Designing a minibinder for a Sphingomonas winged helix protein

The target was a winged helix-turn-helix domain-containing protein from Sphingomonas.

Target sequence: MSTSDFAPDNDHDDSPAMLRYGDLLMDPTRFKAWRNGRTILLSALQVQLLTLMMARPTHVFSREELEQTLWQGRTLEMANLRTCFRRLRHALNAPGESELICNVRQQGYALSAAESAL

Starting binder: DPYDKNGLVFELRIILLMPDGTEVDFRIEARRIPDSDKYRIVITRTTTDKKGKEKTETMTQNNIDPEDLPQQIKNNIADIIDSILAIIEKLAQ

This is the structural model for those sequences.
């Protein structure tokens, strides 16, 4: 979204919202992310999932919560969230990089607190 | 035809015909955006029940750079394949 033509906007930055978590930067409108100079191309589903989690970076998302949220009038069933998260983790991590997504035993999935466990 | 005025450069459709008469139609299309060097990918899933009632769900990726298009098509096809395998797994139960 751009507001350079005098549209009233309470946002001081006219650029689209970039999302940041630790060393990850994501542009959800271009379906791209970057880590340590590496470009990561994300599917529409992967961007939706990351956007949801990055909006609540300390929250543990249960399986039911993820299914309900992603199903806000959508039924692109990811019948196996485990497989979806496996592919997302593979896209986000290169050897030597910290894991950004963790499985919290018996609770669900969360953004990792590794580098950001400040 | 890569020079089609609708800008279509890629289309893949997969149609599942289920034993109970249900049909699930997955489509991915990639098109050049008019007056732009960018591309748009549209992914749809249409489910038609045995009574003919349809439900369509759509995901769209805009502003795709030309150099990224093949990989983004691959990523979206992988998502479709996962959905198909999930449907097949449910039927095998």
């Amino acid at each position: 979204m751009s507001t350079s033509d005098f549209a009233p906007d309470n946002d001081h930055d006219d650029s689209p919202a970039m999302l940041r978590y630790g060393d990850l930067l994501m542009d959800p409108t271009r379906f791209k992310a970057w880590r340590n100079g590496r470009t990561i191309l994300l599917s529409a589903l992967q961007v939706q999932l990351l956007t949801l989690m990055m909006a609540r970076p300390t929250h543990v998302f249960s399986r039911e919560e993820l299914e309900q949220t992603l199903w806000q009038g959508r039924t692109l069933e990811m019948a196996n969230l485990r497989t979806c998260f496996r592919r997302l983790r593979h896209a986000l991590n290169a050897p030597g990089e910290s894991e950004l997504i963790c499985n919290v035993r018996q609770q669900g999935y969360a953004l990792s607190a590794a580098e950001s466990a400040l | 035809d890569p020079y089609d005025k609708n800008g279509l450069v890629f289309e893949l459709r997969i149609i599942l015909l289920m034993p109970d008469g249900t049909e699930v139609d997955f489509r991915i299309e990639a098109r050049r955006i008019p007056d732009s060097d960018k591309y748009r990918i549209v992914i749809t899933r249409t489910t038609t029940d045995k009574k003919g009632k349809e439900k369509t769900e759509t995901m769209t990726q805009n502003n795709i750079d030309p150099e990224d298009l093949p990989q983004q098509i691959k990523n979206n096809i992988a998502d479709i394949i996962d959905s198909i395998l999930a449907i097949i797994e449910k039927l095998a139960q």

All structures and binding effects described here were computed, not measured.

The first variant was E57H+N63D+D68P. In the starting binder, E57 lay against target R74, N63 grazed target T29, and D68 formed a salt bridge with target K32 while touching target L41. The variant was predicted to bind worse, so the start remained the template, the best design so far. No reliable complex emerged to explain why, though proline removes the charge at 68 and can distort a helix.

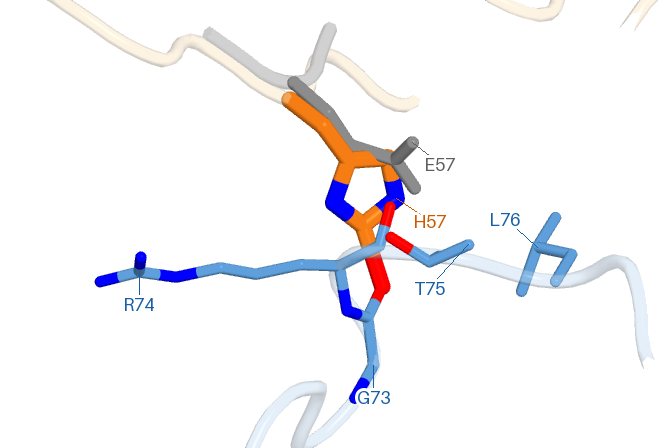
E57H near target R74, T75 and L76, with the old side chain gray, the new one orange and target residues blue. Here and below, any dashes link polar atoms that lie close in one sampled model; only those that persist from model to model count as bonds in the text.

N63Q+D65S changed a binder loop, where N63 grazed target T29 and D65 formed salt bridges with target R30 and K32. The pair was predicted to be harmless but offered no gain, and was not kept. Q63 only brushed target R30, and S65 had no lasting contact, suggesting that those salt bridges contributed little.

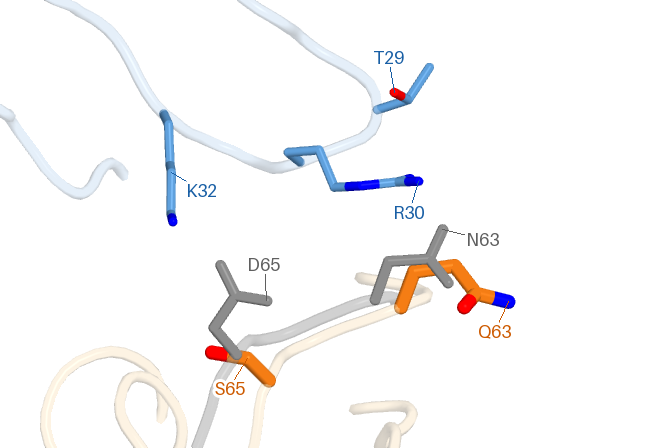
N63Q and D65S with target T29, R30 and K32.

K55Y+E57F altered the binder's fourth strand, where K55 had no steady partner and E57 rested on target R74. These mutations were expected to help, and the variant became the template. Y55 now lay against target R74, while F57 reached target L70, W71 and M78. Aromatic rings suit both arginine's flat charged group and hydrophobic patches, so either mutation could have contributed.

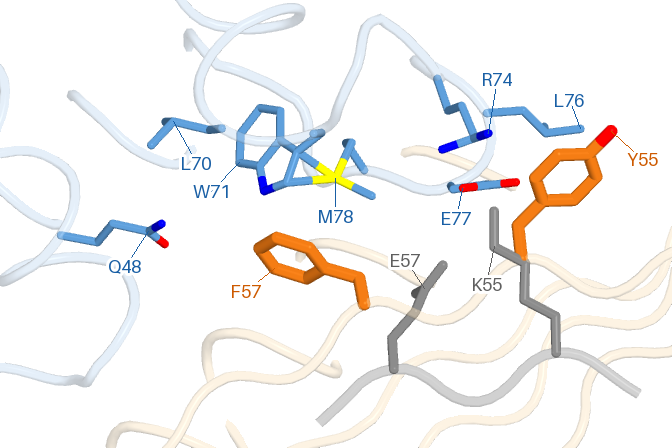
K55Y and E57F with target L70, W71, R74 and M78.

Next came Q61R+D68S. On the fourth strand, Q61 touched target F31 and A44 and hydrogen-bonded to the backbone of target L42, while D68 paired with target K32. Predicted binding was far worse, and the model gave no trustworthy placement. Arginine may have been too large for the site, or the lost acid may have mattered.

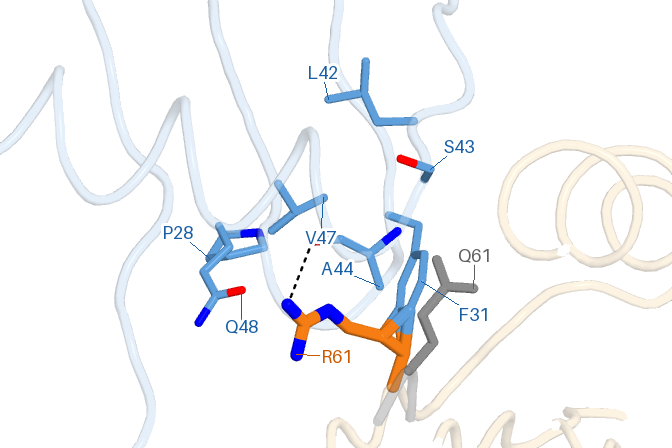
Q61R with target F31, L42, S43 and A44.

K90R, late in the binder's helix, replaced a lysine that hydrogen-bonded to the backbone of target T75. The score was about the same, and the template stayed. R90 leaned on target E77 instead, apparently an even trade.

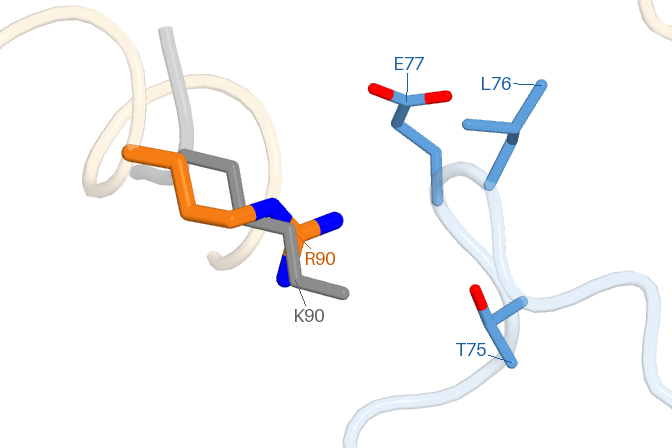
K90R with target T75, L76 and E77.

In F57L+D68F, the outgoing phenylalanine touched target L70, W71 and M78, and the aspartate touched target K32 and L41. This combination was expected to hurt badly. L57 contacted target W71 and E77, and F68 still lay against target K32 and L41 but could form no salt bridge. Covering a lysine without balancing its charge was a plausible cost, although the smaller residue at 57 could also have mattered.

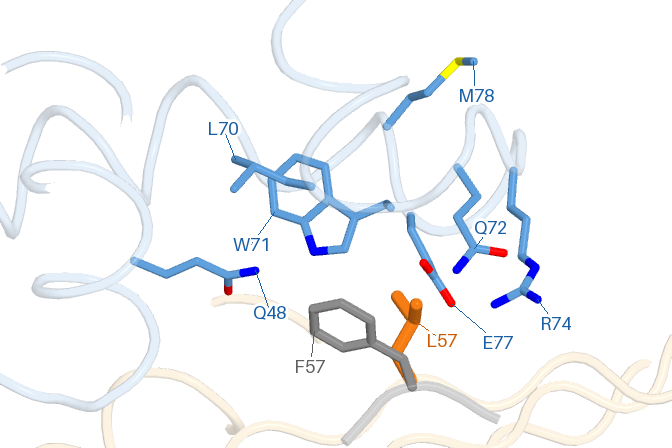
F57L with target L70, W71, E77 and M78.

R45N+Y55N+D82E changed three separate sites. R45, on the third strand, contacted target E77 and M78, and Y55 lay on target R74. D82, in the helix, touched target T83 and formed a salt bridge with target R87. The set was predicted to be roughly neutral and was not adopted. Both asparagines made only glancing contacts, while E82 touched target T83 and R87 and formed its salt bridge with target R86. Gains may have offset losses.

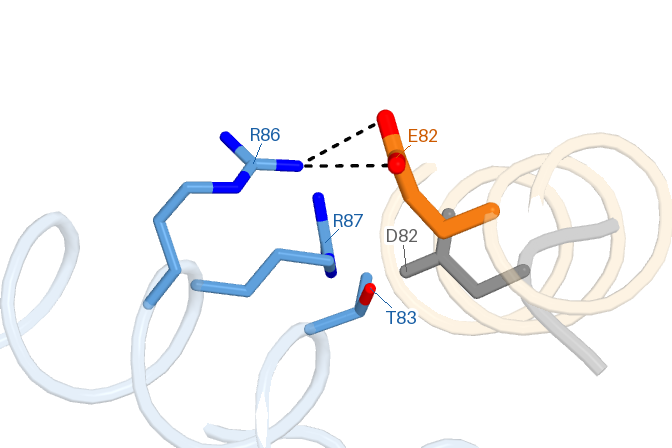
D82E with target T83, R86 and R87.

Q72L replaced a glutamine in the binder's helix that hydrogen-bonded to the backbones of target F31 and L42. Predicted binding hardly changed, and the template was retained. The leucine made little contact, but the binder shifted. Binder N76 gained a hydrogen bond to the backbone of target A44, and binder R45 a salt bridge with target E77, which perhaps compensated.

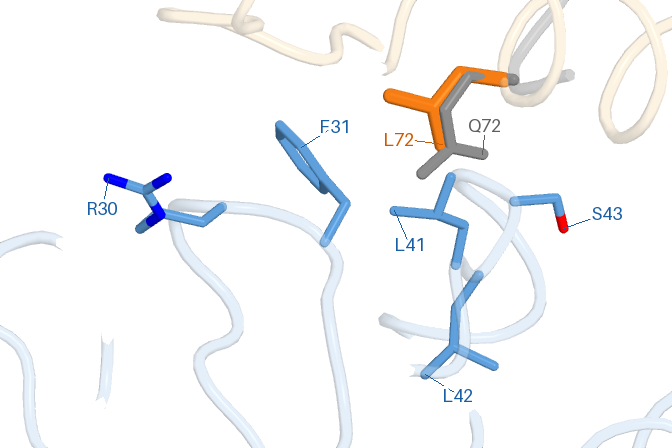
Q72L with target F31, L41 and L42.

The next variant was F57L+D68E+E89K. F57 sat on target L70, W71 and M78, D68 met target K32 and L41, and E89 had no steady partner. Superior by the score, this variant became the template. L57 touched target W71 and Q72, and K89 made no lasting contact. E68 kept the salt bridge and the contact with target L41, and also laid its longer chain against target K32. Since F57L had also appeared in a much poorer variant, the residue at 68 was a likely source of the difference.

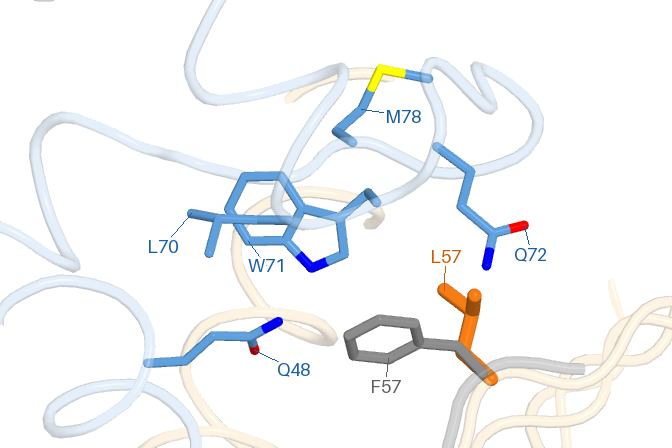
F57L with target L70, W71, Q72 and M78.

E68D alone shortened the acid that lay along target K32 and L41. The reversal was predicted to be harmful. D68 still formed the salt bridge and touched target L41, but lost the close packing against the lysine. With this position isolated, glutamate's extra methylene appeared to give a better fit at the same charge.

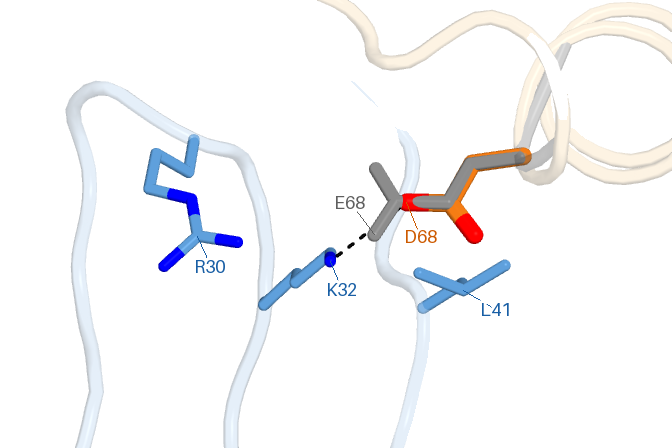
E68D with target K32 and L41.

Q61N shortened the binder glutamine that touched target F31 and A44 and bonded to the backbone of target L42. The variant was predicted to bind better and was carried forward as the template. N61 hydrogen-bonded to the backbone of target R30 and nestled against target R30 and F31. The binder shifted, bringing its M59 onto target F31 and Q48 and its N63 onto target R30, while L57 left target W71. The shorter amide probably allowed a closer fit around target F31.

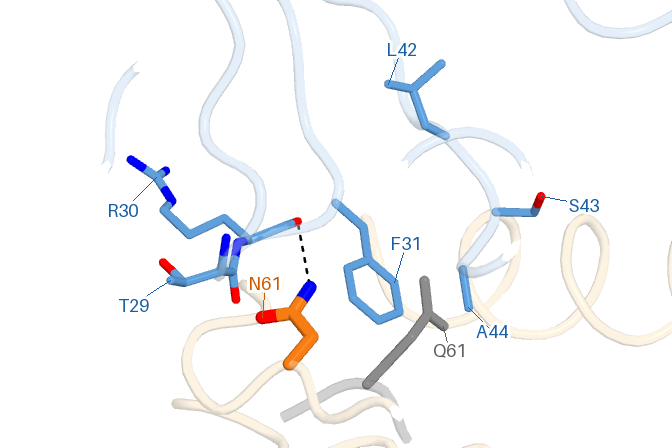
Q61N with target R30, F31, L42 and A44.

R45I+A86K replaced an arginine now salt-bridged to target E77 and a helix alanine resting on target A79. The result was inferior by the score. I45 touched target W71, and K86 bonded to the backbones of target E77 and A79 but came near the positive charge of target R63. The binder moved, and its N61 lost the bond to target R30. Repulsion and displacement may have outweighed the new contacts.

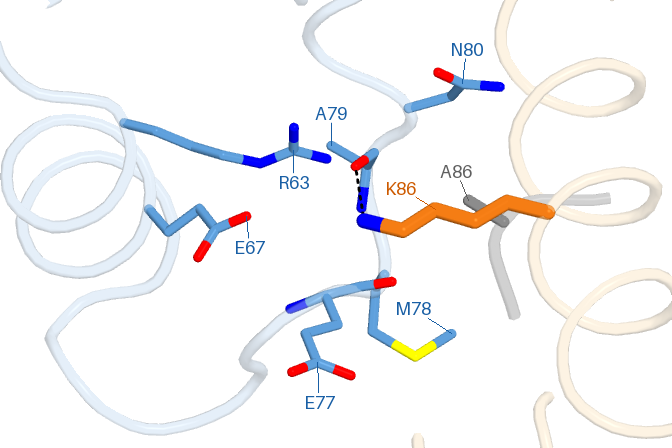
A86K with target R63, E77, A79 and N80.

T60F enlarged a fourth-strand residue that only skimmed target T29 and F31. It was predicted to be very harmful. F60 did reach target F31 and A44, but the binder shifted and its M59 lost contact with target F31, A44 and Q48. The ring seemed to displace a more useful neighbor.

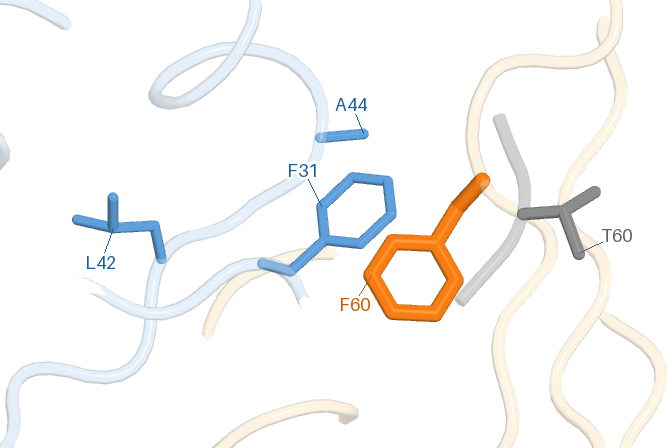
T60F with target F31, L42 and A44.

M59N+E68D changed the methionine lying across target F31, A44, V47 and Q48, and the glutamate paired with target K32. The model predicted far worse binding. N59 offered only a hydrogen bond to target Q48, D68 kept the salt bridge, and binder N61 lost its hold on target R30. E68D alone had been less damaging on an earlier template, suggesting an added cost from losing methionine's hydrophobic contacts.

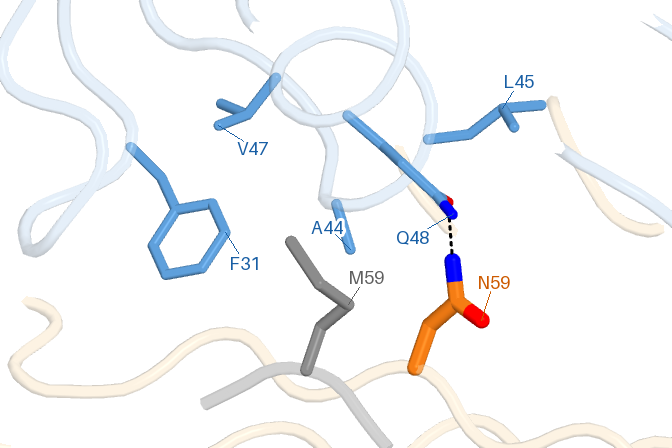
M59N with target F31, A44, V47 and Q48.

I43W+R45T+N75S altered two third-strand residues and one in the helix. I43 touched target A44, R45 paired with target E77, and N75 bonded to the backbone of target L41 while touching target S43. Together they were expected to hurt greatly. W43 contacted target M78, T45 touched target E77 without a salt bridge, and S75 scarcely reached target S43. In the shifted complex, binder M59 left target F31 and binder N61 left target R30, a possible cause that could not be assigned to one mutation.

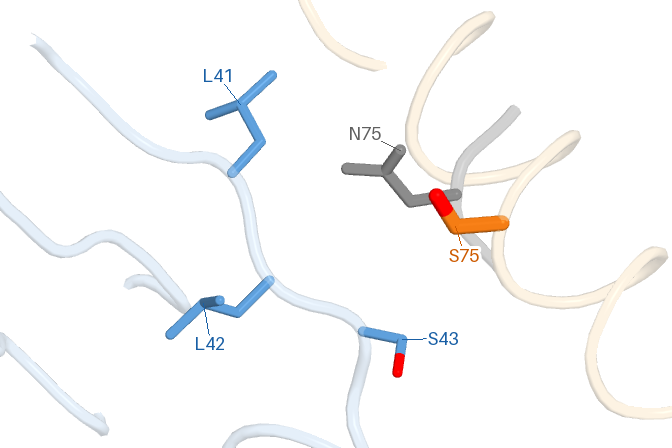
N75S with target L41, L42 and S43.

R45Y+M59Q+N75T again replaced the partner of target E77, the methionine on the target F31 patch, and the asparagine bonded to target L41. By the score, it was far inferior. Y45 found no steady partner. Q59 touched target A44 and L45 and bonded to target Q48, but did not cover target F31 or V47. T75 touched target S43 and made a backbone hydrogen bond with target R87 as the binder shifted. An amide again seemed a poor substitute for methionine, though the other mutations may have shared the cost.

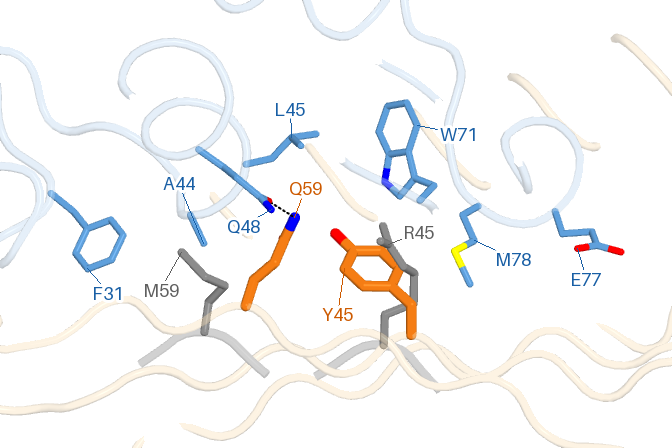
R45Y and M59Q with target F31, A44, Q48 and E77.

E68Q+A86Q replaced the acid paired with target K32 and the alanine against target A79. This pair was predicted to be strongly harmful. Q68 still touched target L41 but held target K32 by a hydrogen bond only, and Q86 merely brushed target M78 and A79. The binder shifted, loosening its contacts with target R30 and F31. Lost charge at 68, added bulk at 86, or both could explain the result.

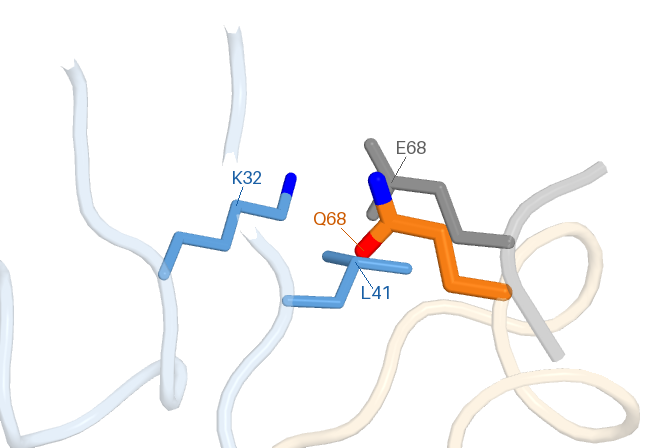
E68Q with target K32 and L41.

The best design was therefore the template established by Q61N. It carried K55Y+E57L+Q61N+D68E+E89K relative to the start, had a confidently modelled interface, and was predicted to bind far better.

Final binder: DPYDKNGLVFELRIILLMPDGTEVDFRIEARRIPDSDKYRIVITRTTTDKKGKEYTLTMTNNNIDPEELPQQIKNNIADIIDSILAIIKKLAQ

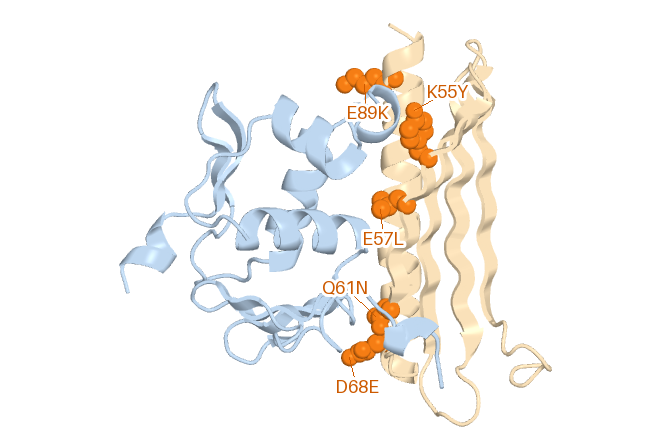
The final complex, with the target pale blue, the binder pale orange and side chains that differ from the start as orange spheres.

For this target, the predictions favored a close fit around its R30, F31 and K32. Single mutations supported a short amide at binder 61, bonded to the target R30 backbone, and glutamate over aspartate at binder 68, against target K32 and L41. They also favored a small residue at binder 60, leaving M59 free to cover target F31, A44, V47 and Q48. Combined mutations gave weaker support for a flexible hydrophobic chain at 59, a small residue at 86, and N75 bonded to the target L41 backbone.

Elsewhere in the favored design, binder D79 and D82 paired with target R87, binder R45 with target E77, and binder Y55 lay on target R74. D79 was never varied, and the other three were replaced together with little predicted effect, while binder positions 63, 65, 72 and 90 also tolerated the changes tried. The predictions argued against a bulky ring at binder 60 and, less directly, against amides at 59, an uncharged residue at 68, and a positive charge near target R63.